Mutating a minibinder against an LpdD-like protein

The target is the LpdD-like chaperone-like domain-containing protein from Oscillospiraceae.

Target sequence: MKHFTHEQMFRGKPITAEITVTDCGVQVGLYGGDKPHIGAVGIAAPDGNITVTQFEGHKEGILCQHWCEELFKAVNCPVVVSAGIHYDNASKEEILQVVEISNVLLGIGIRKLQSI

Starting binder sequence: SIKEDFKGVSLEDKIEFANSFEEYKNAGKTPLEIYNLLKSKFKERMKKEGLEESFTSGLTAVIVLYEVGEIKDQKDVLDAQIN

Here is the predicted structure of the unmutated complex.
């Protein structure tokens, strides 16, 4: 079983991807900002069907969906992604930067998974 | 940026994307449903143009901004794709 962690700083706080790899299955924690938390969870089943649970008041569900899609495509194994990223008083441009950082961290994660 | 993510996408496809977003919103679709419907509608076109990854990044950003209230309608989507 292998563990990877990588991150990118934004507004003085990290956005972190914590990835656990089993023989067939990937678990991801995607957390960051002023108040890291769990706002949503995505699950890619063995057949590739993806479900997302988004808790009331949270909006990380789309990120969970996207990470599950790309990770399942890369590993063809079950995937679990939990995510919670919050920056106080984030502007539109800052929200877009958070999404961009999420995409960068996803790309790094896929490259690490493919190198093992 | 959303503009950068869509830079290779034709004006016709940008307009169709924004119109389809509005149609799904008016039909009462959830943000996740809109994401999946738009992805399904454009997937093969964007793959054929070599734009699938950038398009998916732009789509993700559009839906995130929609969910937080920074994108509200077709005009906001098209403005984001172009400006």
């Amino acid at each position: 079983m292998k563990h990877f962690t990588h991150e990118q700083m934004f507004r003085g706080k990290p956005i972190t991807a914590e990835i656990t790899v089993t023989d067939c299955g990937v678990q991801v924690g995607l957390y960051g900002g002023d108040k890291p938390h769990i706002g949503a969870v995505g699950i890619a089943a063995p057949d590739g069907n993806i479900t997302v649970t988004q808790f009331e008041g949270h909006k990380e569900g789309i990120l969970c969906q996207h990470w599950c899609e790309e990770l399942f495509k890369a590993v063809n194994c079950p995937v679990v992604v939990s995510a919670g990223i919050h920056y106080d008083n984030a502007s539109k441009e800052e929200i877009l930067q958070v999404v961009e950082i999420s995409n960068v961290l996803l790309g790094i994660g896929i490259r690490k998974l493919q190198s093992i | 940026s959303i503009k950068e993510d869509f830079k290779g996408v034709s004006l016709e496809d940008k307009i169709e994307f924004a119109n389809s977003f509005e149609e799904y919103k008016n039909a009462g679709k959830t943000p996740l449903e809109i994401y999946n419907l738009l992805k399904s509608k454009f997937k093969e076109r964007m793959k054929k143009e070599g734009l699938e990854e950038s398009f998916t990044s732009g789509l993700t950003a559009v839906i995130v901004l929609y969910e937080v209230g920074e994108i509200k309608d077709q005009k906001d989507v098209l403005d984001a794709q172009i400006n």

All structures and outcomes here are computed predictions, and none has been checked by experiment.

1. Is a mutant with L to A at position 32 of the binder expected to keep, gain or lose binding? Result: Likely to lose binding. In the binder's third helix, L32 rests against target I62 and Q65, whereas alanine only grazes I62. A single methyl group is probably too short to cover this patch. The starting design remains the parent sequence, the best so far, from which each mutant is made and against which it is judged.

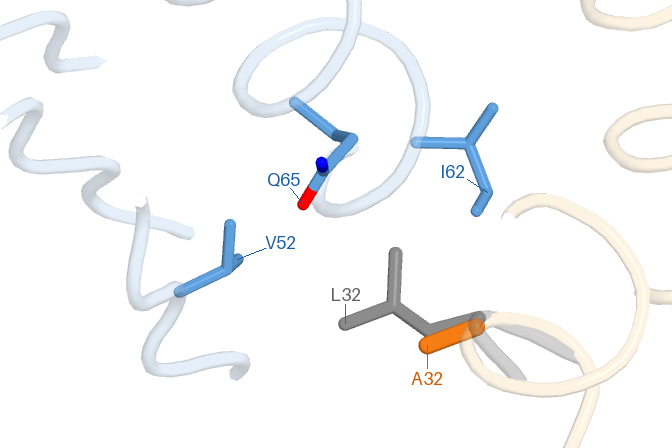
L to A at position 32, with the old side chain in gray, the new one in orange and target V52, I62 and Q65 in blue. Throughout, dashed lines are the polar contacts of just the one model drawn; only those that persist from model to model count as bonds in the text.

2. Is F to M at position 6 harmful or helpful? Result: Neither, according to the prediction. This position lies in the binder's first helix, and neither the aromatic ring nor the flexible methionine makes a lasting contact with the target. The parent sequence keeps F6.

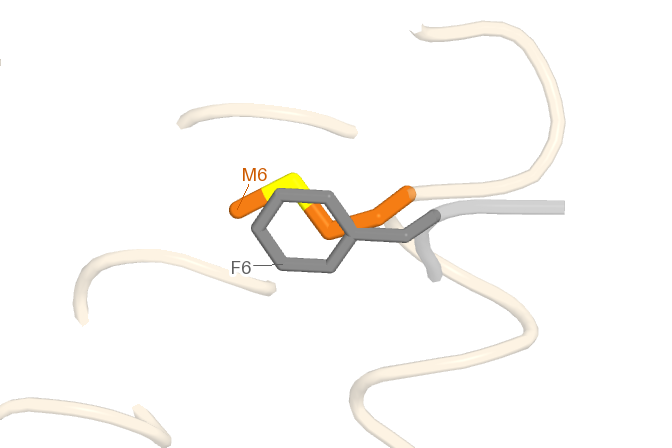
F to M at position 6, with no target residue near enough to show.

3. Would swapping the parent sequence for a mutant with M to L at position 46 improve the design? Result: No, it is predicted to be a lateral change. One hydrophobic residue replaces another in the third helix, and neither consistently reaches the target, which may explain the indifference. M46 stays.

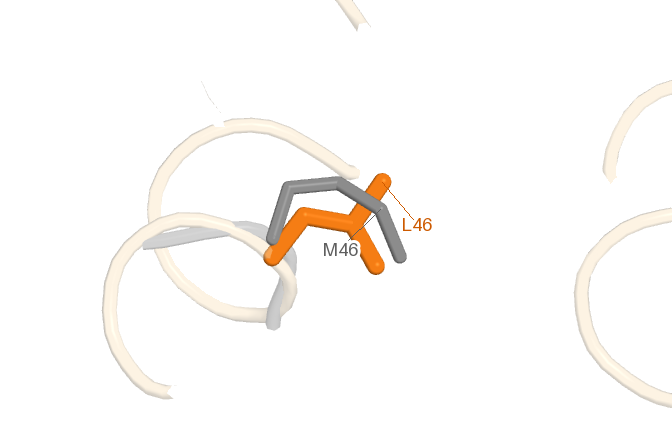
M to L at position 46, with no target residue within drawing range.

4. Should we expect Y to R at position 35 to preserve, strengthen or weaken binding? Result: Likely to strengthen it. In the third helix, Y35 lies against target I62, Q65 and E69 and hydrogen bonds to E69. Arginine trades these contacts for a salt bridge with E69. Binder I2, K39 and T56 also lose their packing against target L96, E69 and H66, respectively, so the added charge pairing seems to outweigh several losses. This mutant becomes the parent sequence.

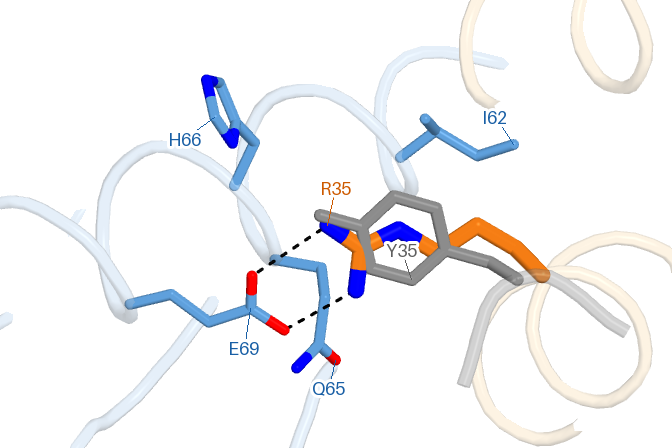
Y to R at position 35, beside target I62, Q65, H66 and E69.

5. Is the combination of R to K at position 35, L to V at position 65 and E to Q at position 67 harmful or helpful? Result: Very harmful, by prediction. In the parent sequence, R35 pairs with target E69. On the fourth helix, L65 touches target K92 and L96, while E67 hydrogen bonds to target Q54 and leans on K59. The mutant cannot be placed reliably on the target, so its contacts are unknown. Each mutation looks conservative, none can be blamed individually, and all are dropped.

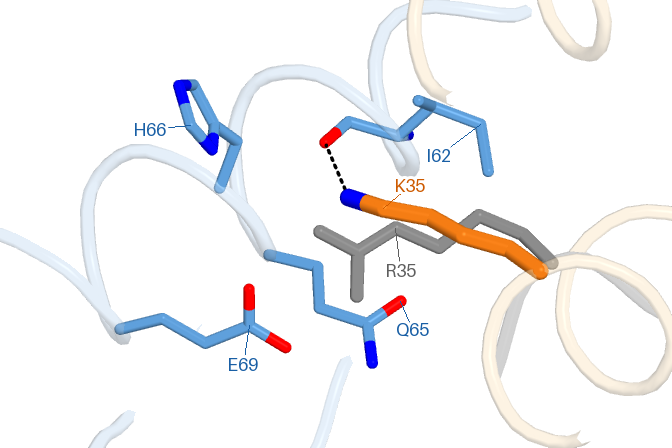
R to K at position 35, shown with target I62, Q65, H66 and E69.

6. Would adopting L to F at position 32 improve the design? Result: No, a predicted setback. Leucine in this parent sequence contacts target V52, I62 and Q65. Phenylalanine keeps V52 and I62 and adds Q54 and G61, but leaves Q65. Binder I2 and L65 also gain contacts with target L96 and I95, respectively, so touching more residues is no guarantee of progress. Since alanine also fares worse, the site seems to suit leucine's size and shape, and L32 stays.

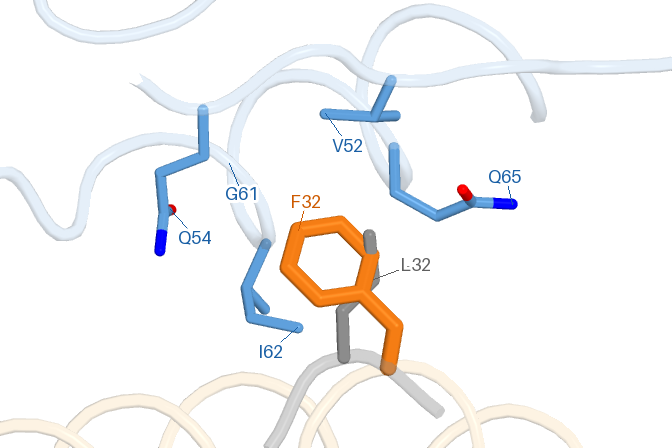
L to F at position 32, among target V52, Q54, G61, I62 and Q65.

7. Is a mutant with T to V at position 60 expected to keep, gain or lose binding? Result: Likely to gain binding. Threonine, in the fourth helix, only brushes target I62 and V99, whereas valine settles against I62 and H66. Binder I2 regains target L96, and R35 reaches target Q65. Replacing a hydroxyl with a methyl group preserves the shape while plausibly suiting these largely nonpolar surroundings. V60 joins the parent sequence.

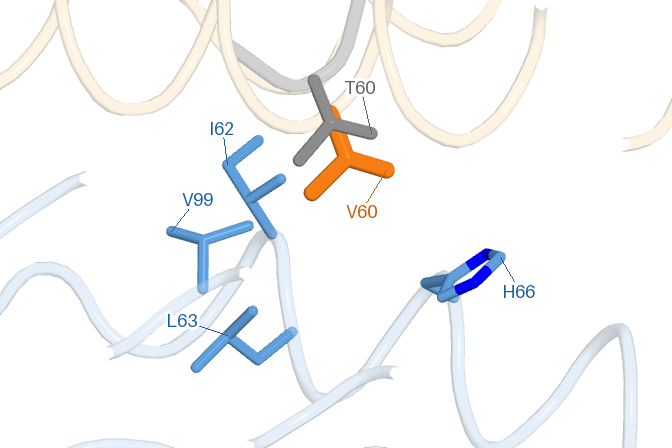
T to V at position 60, facing target I62, L63, H66 and V99.

8. Does N to I at position 36 help or harm? Result: It is predicted to do considerable harm. In the third helix, N36 makes glancing contact with target Q65 and E69, and isoleucine with Q65 alone. The neighboring binder R35 shifts its packing from target Q65 to H66. A branched hydrophobic residue may disturb this polar region, though such modest changes do not fully explain the large loss. N36 is retained.

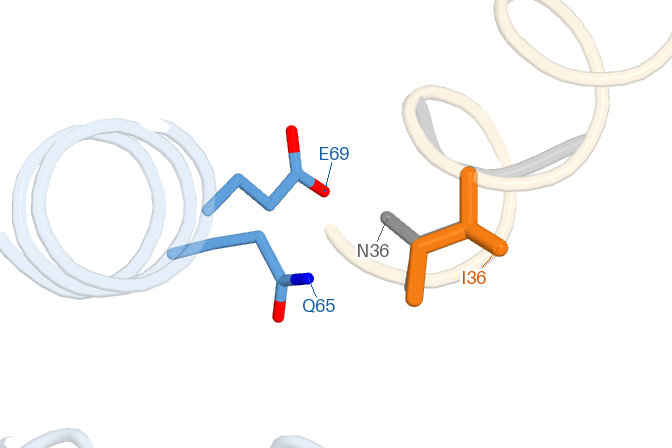
N to I at position 36, near target Q65 and E69.

9. Would a mutant with N to R at position 36, K to E at position 39 and V to W at position 64 improve on the parent sequence? Result: No, a major setback is predicted. R36 gains a hydrogen bond to the backbone of target I50. Further along the third helix, however, the salt bridge from K39 to target E69 gives way to two neighboring negative charges. On the fourth helix, W64 keeps valine's contacts with target I62 and V99 and adds L63, I95 and V98. Repulsion and crowding are both plausible causes, which this mutant cannot separate. It is discarded.

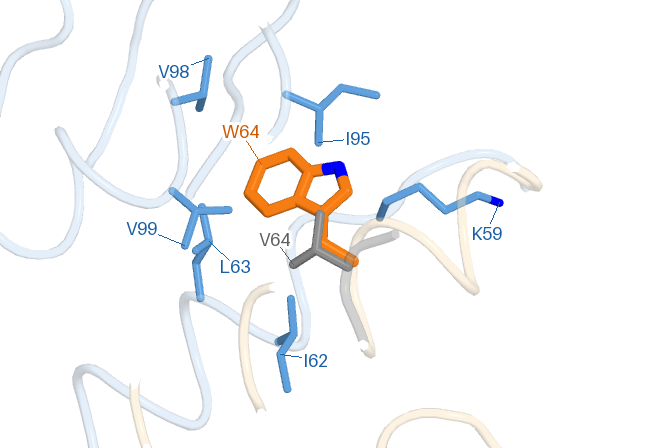
V to W at position 64, surrounded by target K59, I62, L63, I95, V98 and V99.

10. Is A to L at position 61 expected to maintain, raise or lower binding? Result: Likely to lower it sharply. A61, in the fourth helix, sits just within reach of target L96 and V99. Leucine makes fuller contact with V99, but binder I2 loses target L96, V64 loses target I62, and E67 loses its hydrogen bond to target Q54. The larger side chain may wedge the surfaces apart, and the parent sequence keeps alanine.

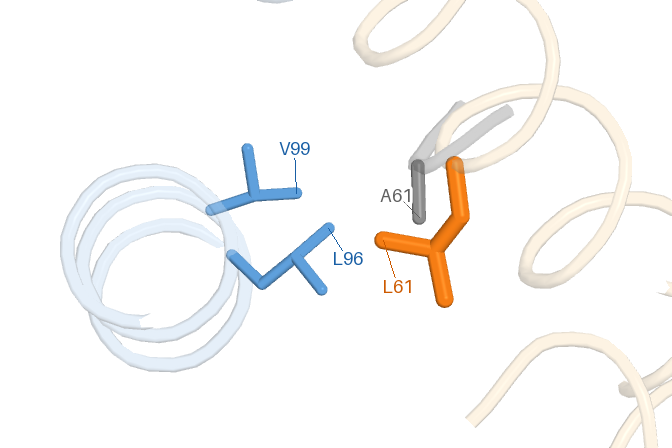
A to L at position 61, opposite target L96 and V99.

11. Is it harmful or helpful to combine N to Y at position 36, E to R at position 52 and E to A at position 67? Result: Very harmful, the prediction suggests. Y36 gives up asparagine's faint contacts with target Q65 and E69. In the fourth helix, R52 puts a positive charge near target K73, which glutamate had only skimmed. A67 still touches target K59 but cannot form the hydrogen bond to Q54. Any of these could contribute, and none is carried forward.

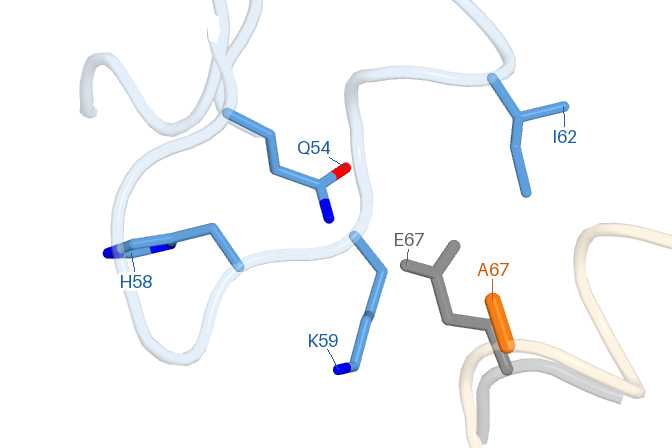
E to A at position 67, with target Q54, H58, K59 and I62.

12. Would taking up L to M at position 65 improve the design? Result: No, it is a large computed setback. Leucine nestles against target K92, I95 and L96. Methionine retains K92 and L96 but misses I95, and binder V64 loses target I62. Although both residues are hydrophobic, leucine's compact, branched shape probably fits this surface better. L65 stays.

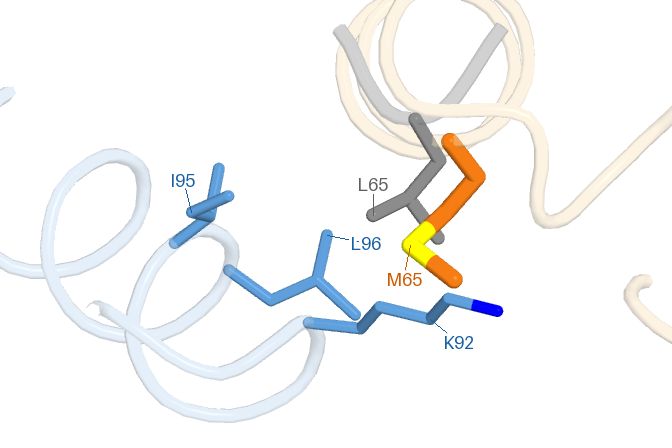
L to M at position 65, against target K92, I95 and L96.

13. Is a mutant with E to K at position 49, I to M at position 63 and Q to S at position 74 expected to keep, gain or lose binding? Result: Likely to gain binding. M63, in the fourth helix, touches target I62 as isoleucine did. Binder positions 49 and 74, in the third and fifth helices, have no persistent target contact before or after. The contacts do not explain the gain, and no single mutation can take the credit. All three enter the parent sequence.

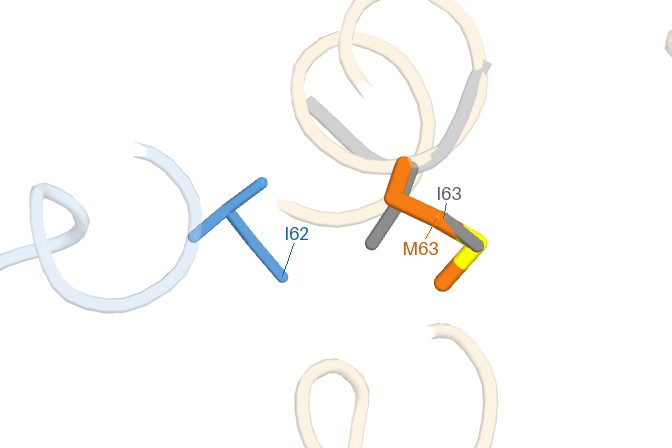
I to M at position 63, next to target I62.

14. Is V to W at position 64, on its own, harmful or helpful? Result: Strongly harmful, as modelled. Valine sits against target I62 and V99. Tryptophan keeps V99, adds K59, L63 and V98, and hydrogen bonds to the K59 backbone, but loses I62. The ring is probably too bulky for a site that valine already fits. This mutation may therefore also account for some of the loss in mutant 9.

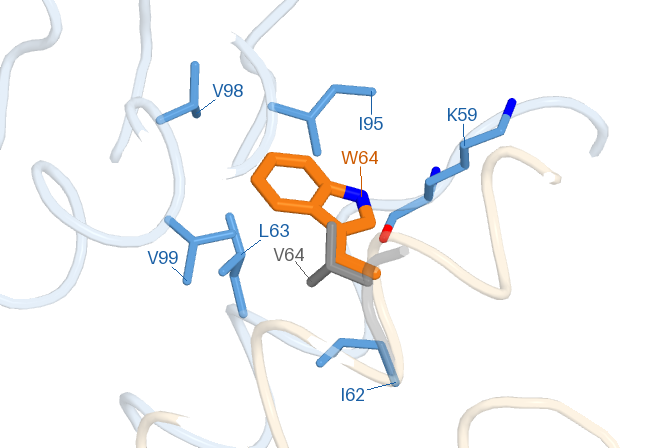
V to W at position 64, amid target K59, I62, L63, I95, V98 and V99.

15. Would V to L at position 60, V to Y at position 64 and E to Q at position 70 together improve on the parent sequence? Result: No, the prediction is a setback. L60 extends from target H66 to I62, L63 and V99, while Y64 adds target K59, L63 and I95 to valine's contacts. In a binder loop, E70 had rested on target K92, but Q70 only grazes K92 and I95. Binder R35 and M63 both lose target I62, hinting that the larger residues displace their neighbors. The effects cannot be separated, and the mutant is set aside.

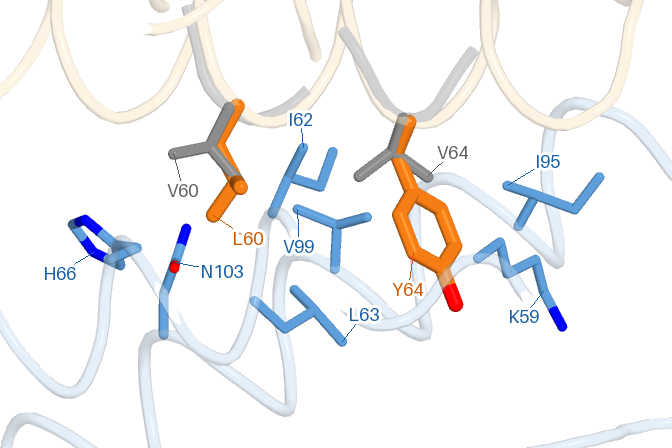
V to Y at position 64 and V to L at position 60, with target K59, I62, L63, H66, I95, V99 and N103.

16. Should V to T at position 60 be expected to preserve, strengthen or weaken binding? Result: Likely to preserve it. Valine's packing against target H66 gives way to light contacts with I62, L63, H66 and V99, and binder R35 loses target I62. This reverses mutant 7 without a matching loss, so valine's advantage may depend on the rest of the sequence, in a way the contacts do not reveal. The parent sequence keeps V60.

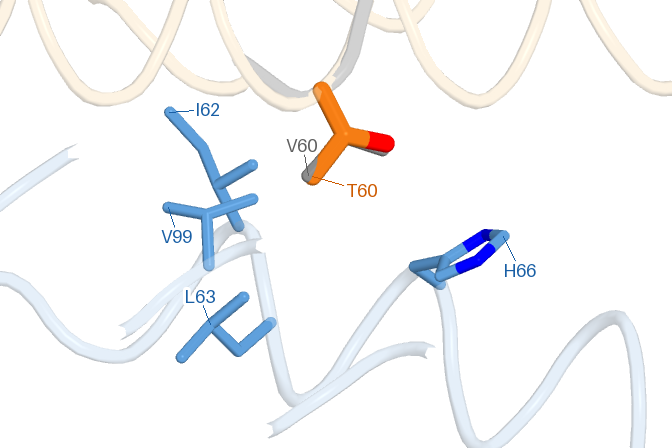
V to T at position 60, near target I62, L63, H66 and V99.

17. Is L to F at position 65 harmful or helpful? Result: Very harmful, by prediction. Phenylalanine meets target K92, I95 and L96 just as leucine does, while binder I2 loses target L96. That alone hardly explains so large a drop. Together with the methionine mutant, it suggests that this site needs a particular shape as well as hydrophobicity. Leucine is kept.

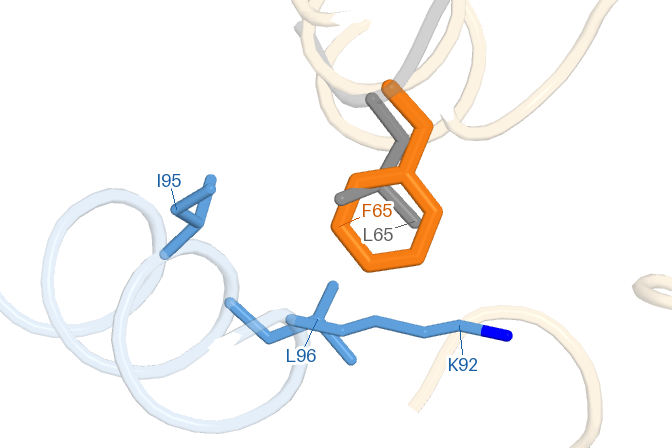
L to F at position 65, beside target K92, I95 and L96.

18. Would a mutant with T to K at position 56 make a better parent sequence? Result: No, the computed change is lateral. Threonine, in the fourth helix, scarcely reaches target H66. Lysine forms a salt bridge with target E70 but also approaches the positive target K73. Meanwhile, binder K39 gains packing against target E69, and binder E53 comes near the negative target E70. Attraction and repulsion may roughly cancel, and T56 stays.

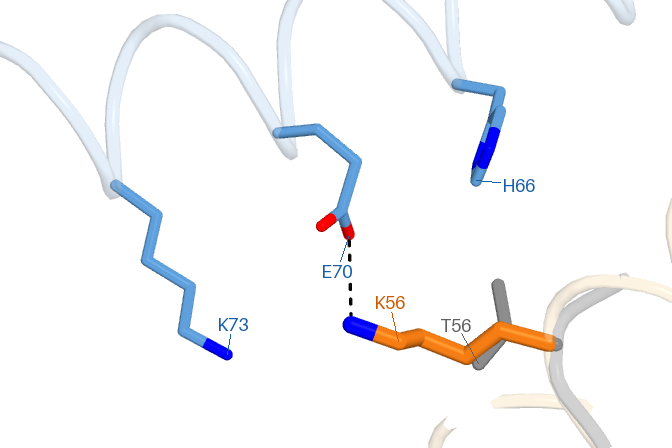
T to K at position 56, with target H66, E70 and K73.

19. Is a mutant with L to Y at position 32, S to L at position 57 and V to M at position 60 expected to keep, gain or lose binding? Result: Likely to lose a great deal. Like phenylalanine before it, Y32 leaves target Q65 and adds Q54 and G61, here with a hydrogen bond to Q54. In the fourth helix, L57 touches target N103 but forfeits serine's hydrogen bond to it. M60 keeps target H66 and adds I62. The ring and the lost hydrogen bond are reasonable suspects, though neither is isolated. The parent sequence is unchanged.

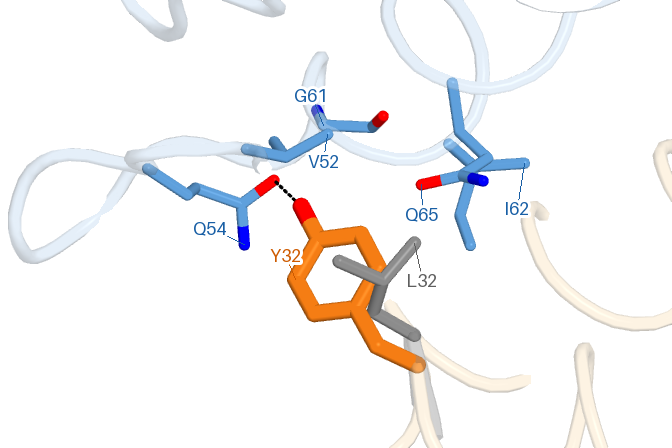
L to Y at position 32, among target V52, Q54, G61, I62 and Q65.

The best design overall is mutant 13, which carries Y to R at position 35, E to K at position 49, T to V at position 60, I to M at position 63 and Q to S at position 74. It is predicted to be far better than the starting design, and its interface is modelled with confidence.

Final binder sequence: SIKEDFKGVSLEDKIEFANSFEEYKNAGKTPLEIRNLLKSKFKERMKKKGLEESFTSGLVAVMVLYEVGEIKDSKDVLDAQIN

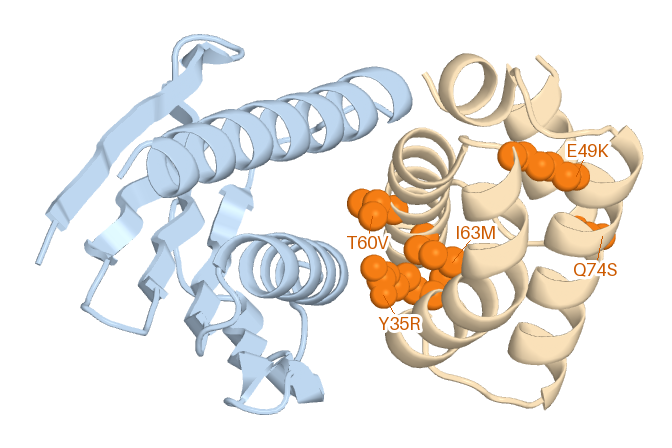
The whole final complex, with the target in pale blue, the binder in pale orange and the side chains that differ from the start as orange spheres.

Against this target, the predictions favor closely fitted, moderately sized hydrophobic side chains. That means leucine at binder position 32 against target V52, I62 and Q65, valine at 64 against target I62 and V99, and leucine at 65 against target K92, I95 and L96. Binder position 61 is best left small, and position 60 suits valine, although threonine does about as well in the final sequence. Binder I2, M63 and V68 complete this surface, but their individual preferences are not established.

Among the polar contacts, the predictions favor positive charge facing target E69, supplied by arginine at binder position 35 alongside K39, and they prefer asparagine to isoleucine at position 36. The best design also keeps hydrogen bonds from binder S57 to target N103 and from binder E67 to target Q54, though K39, S57 and E67 are changed only in combinations. The predictions argue against aromatic rings at binder positions 32, 64 and 65, alanine at 32, methionine at 65, extra bulk at 61 and, more tentatively, like charges beside target E69 or K73.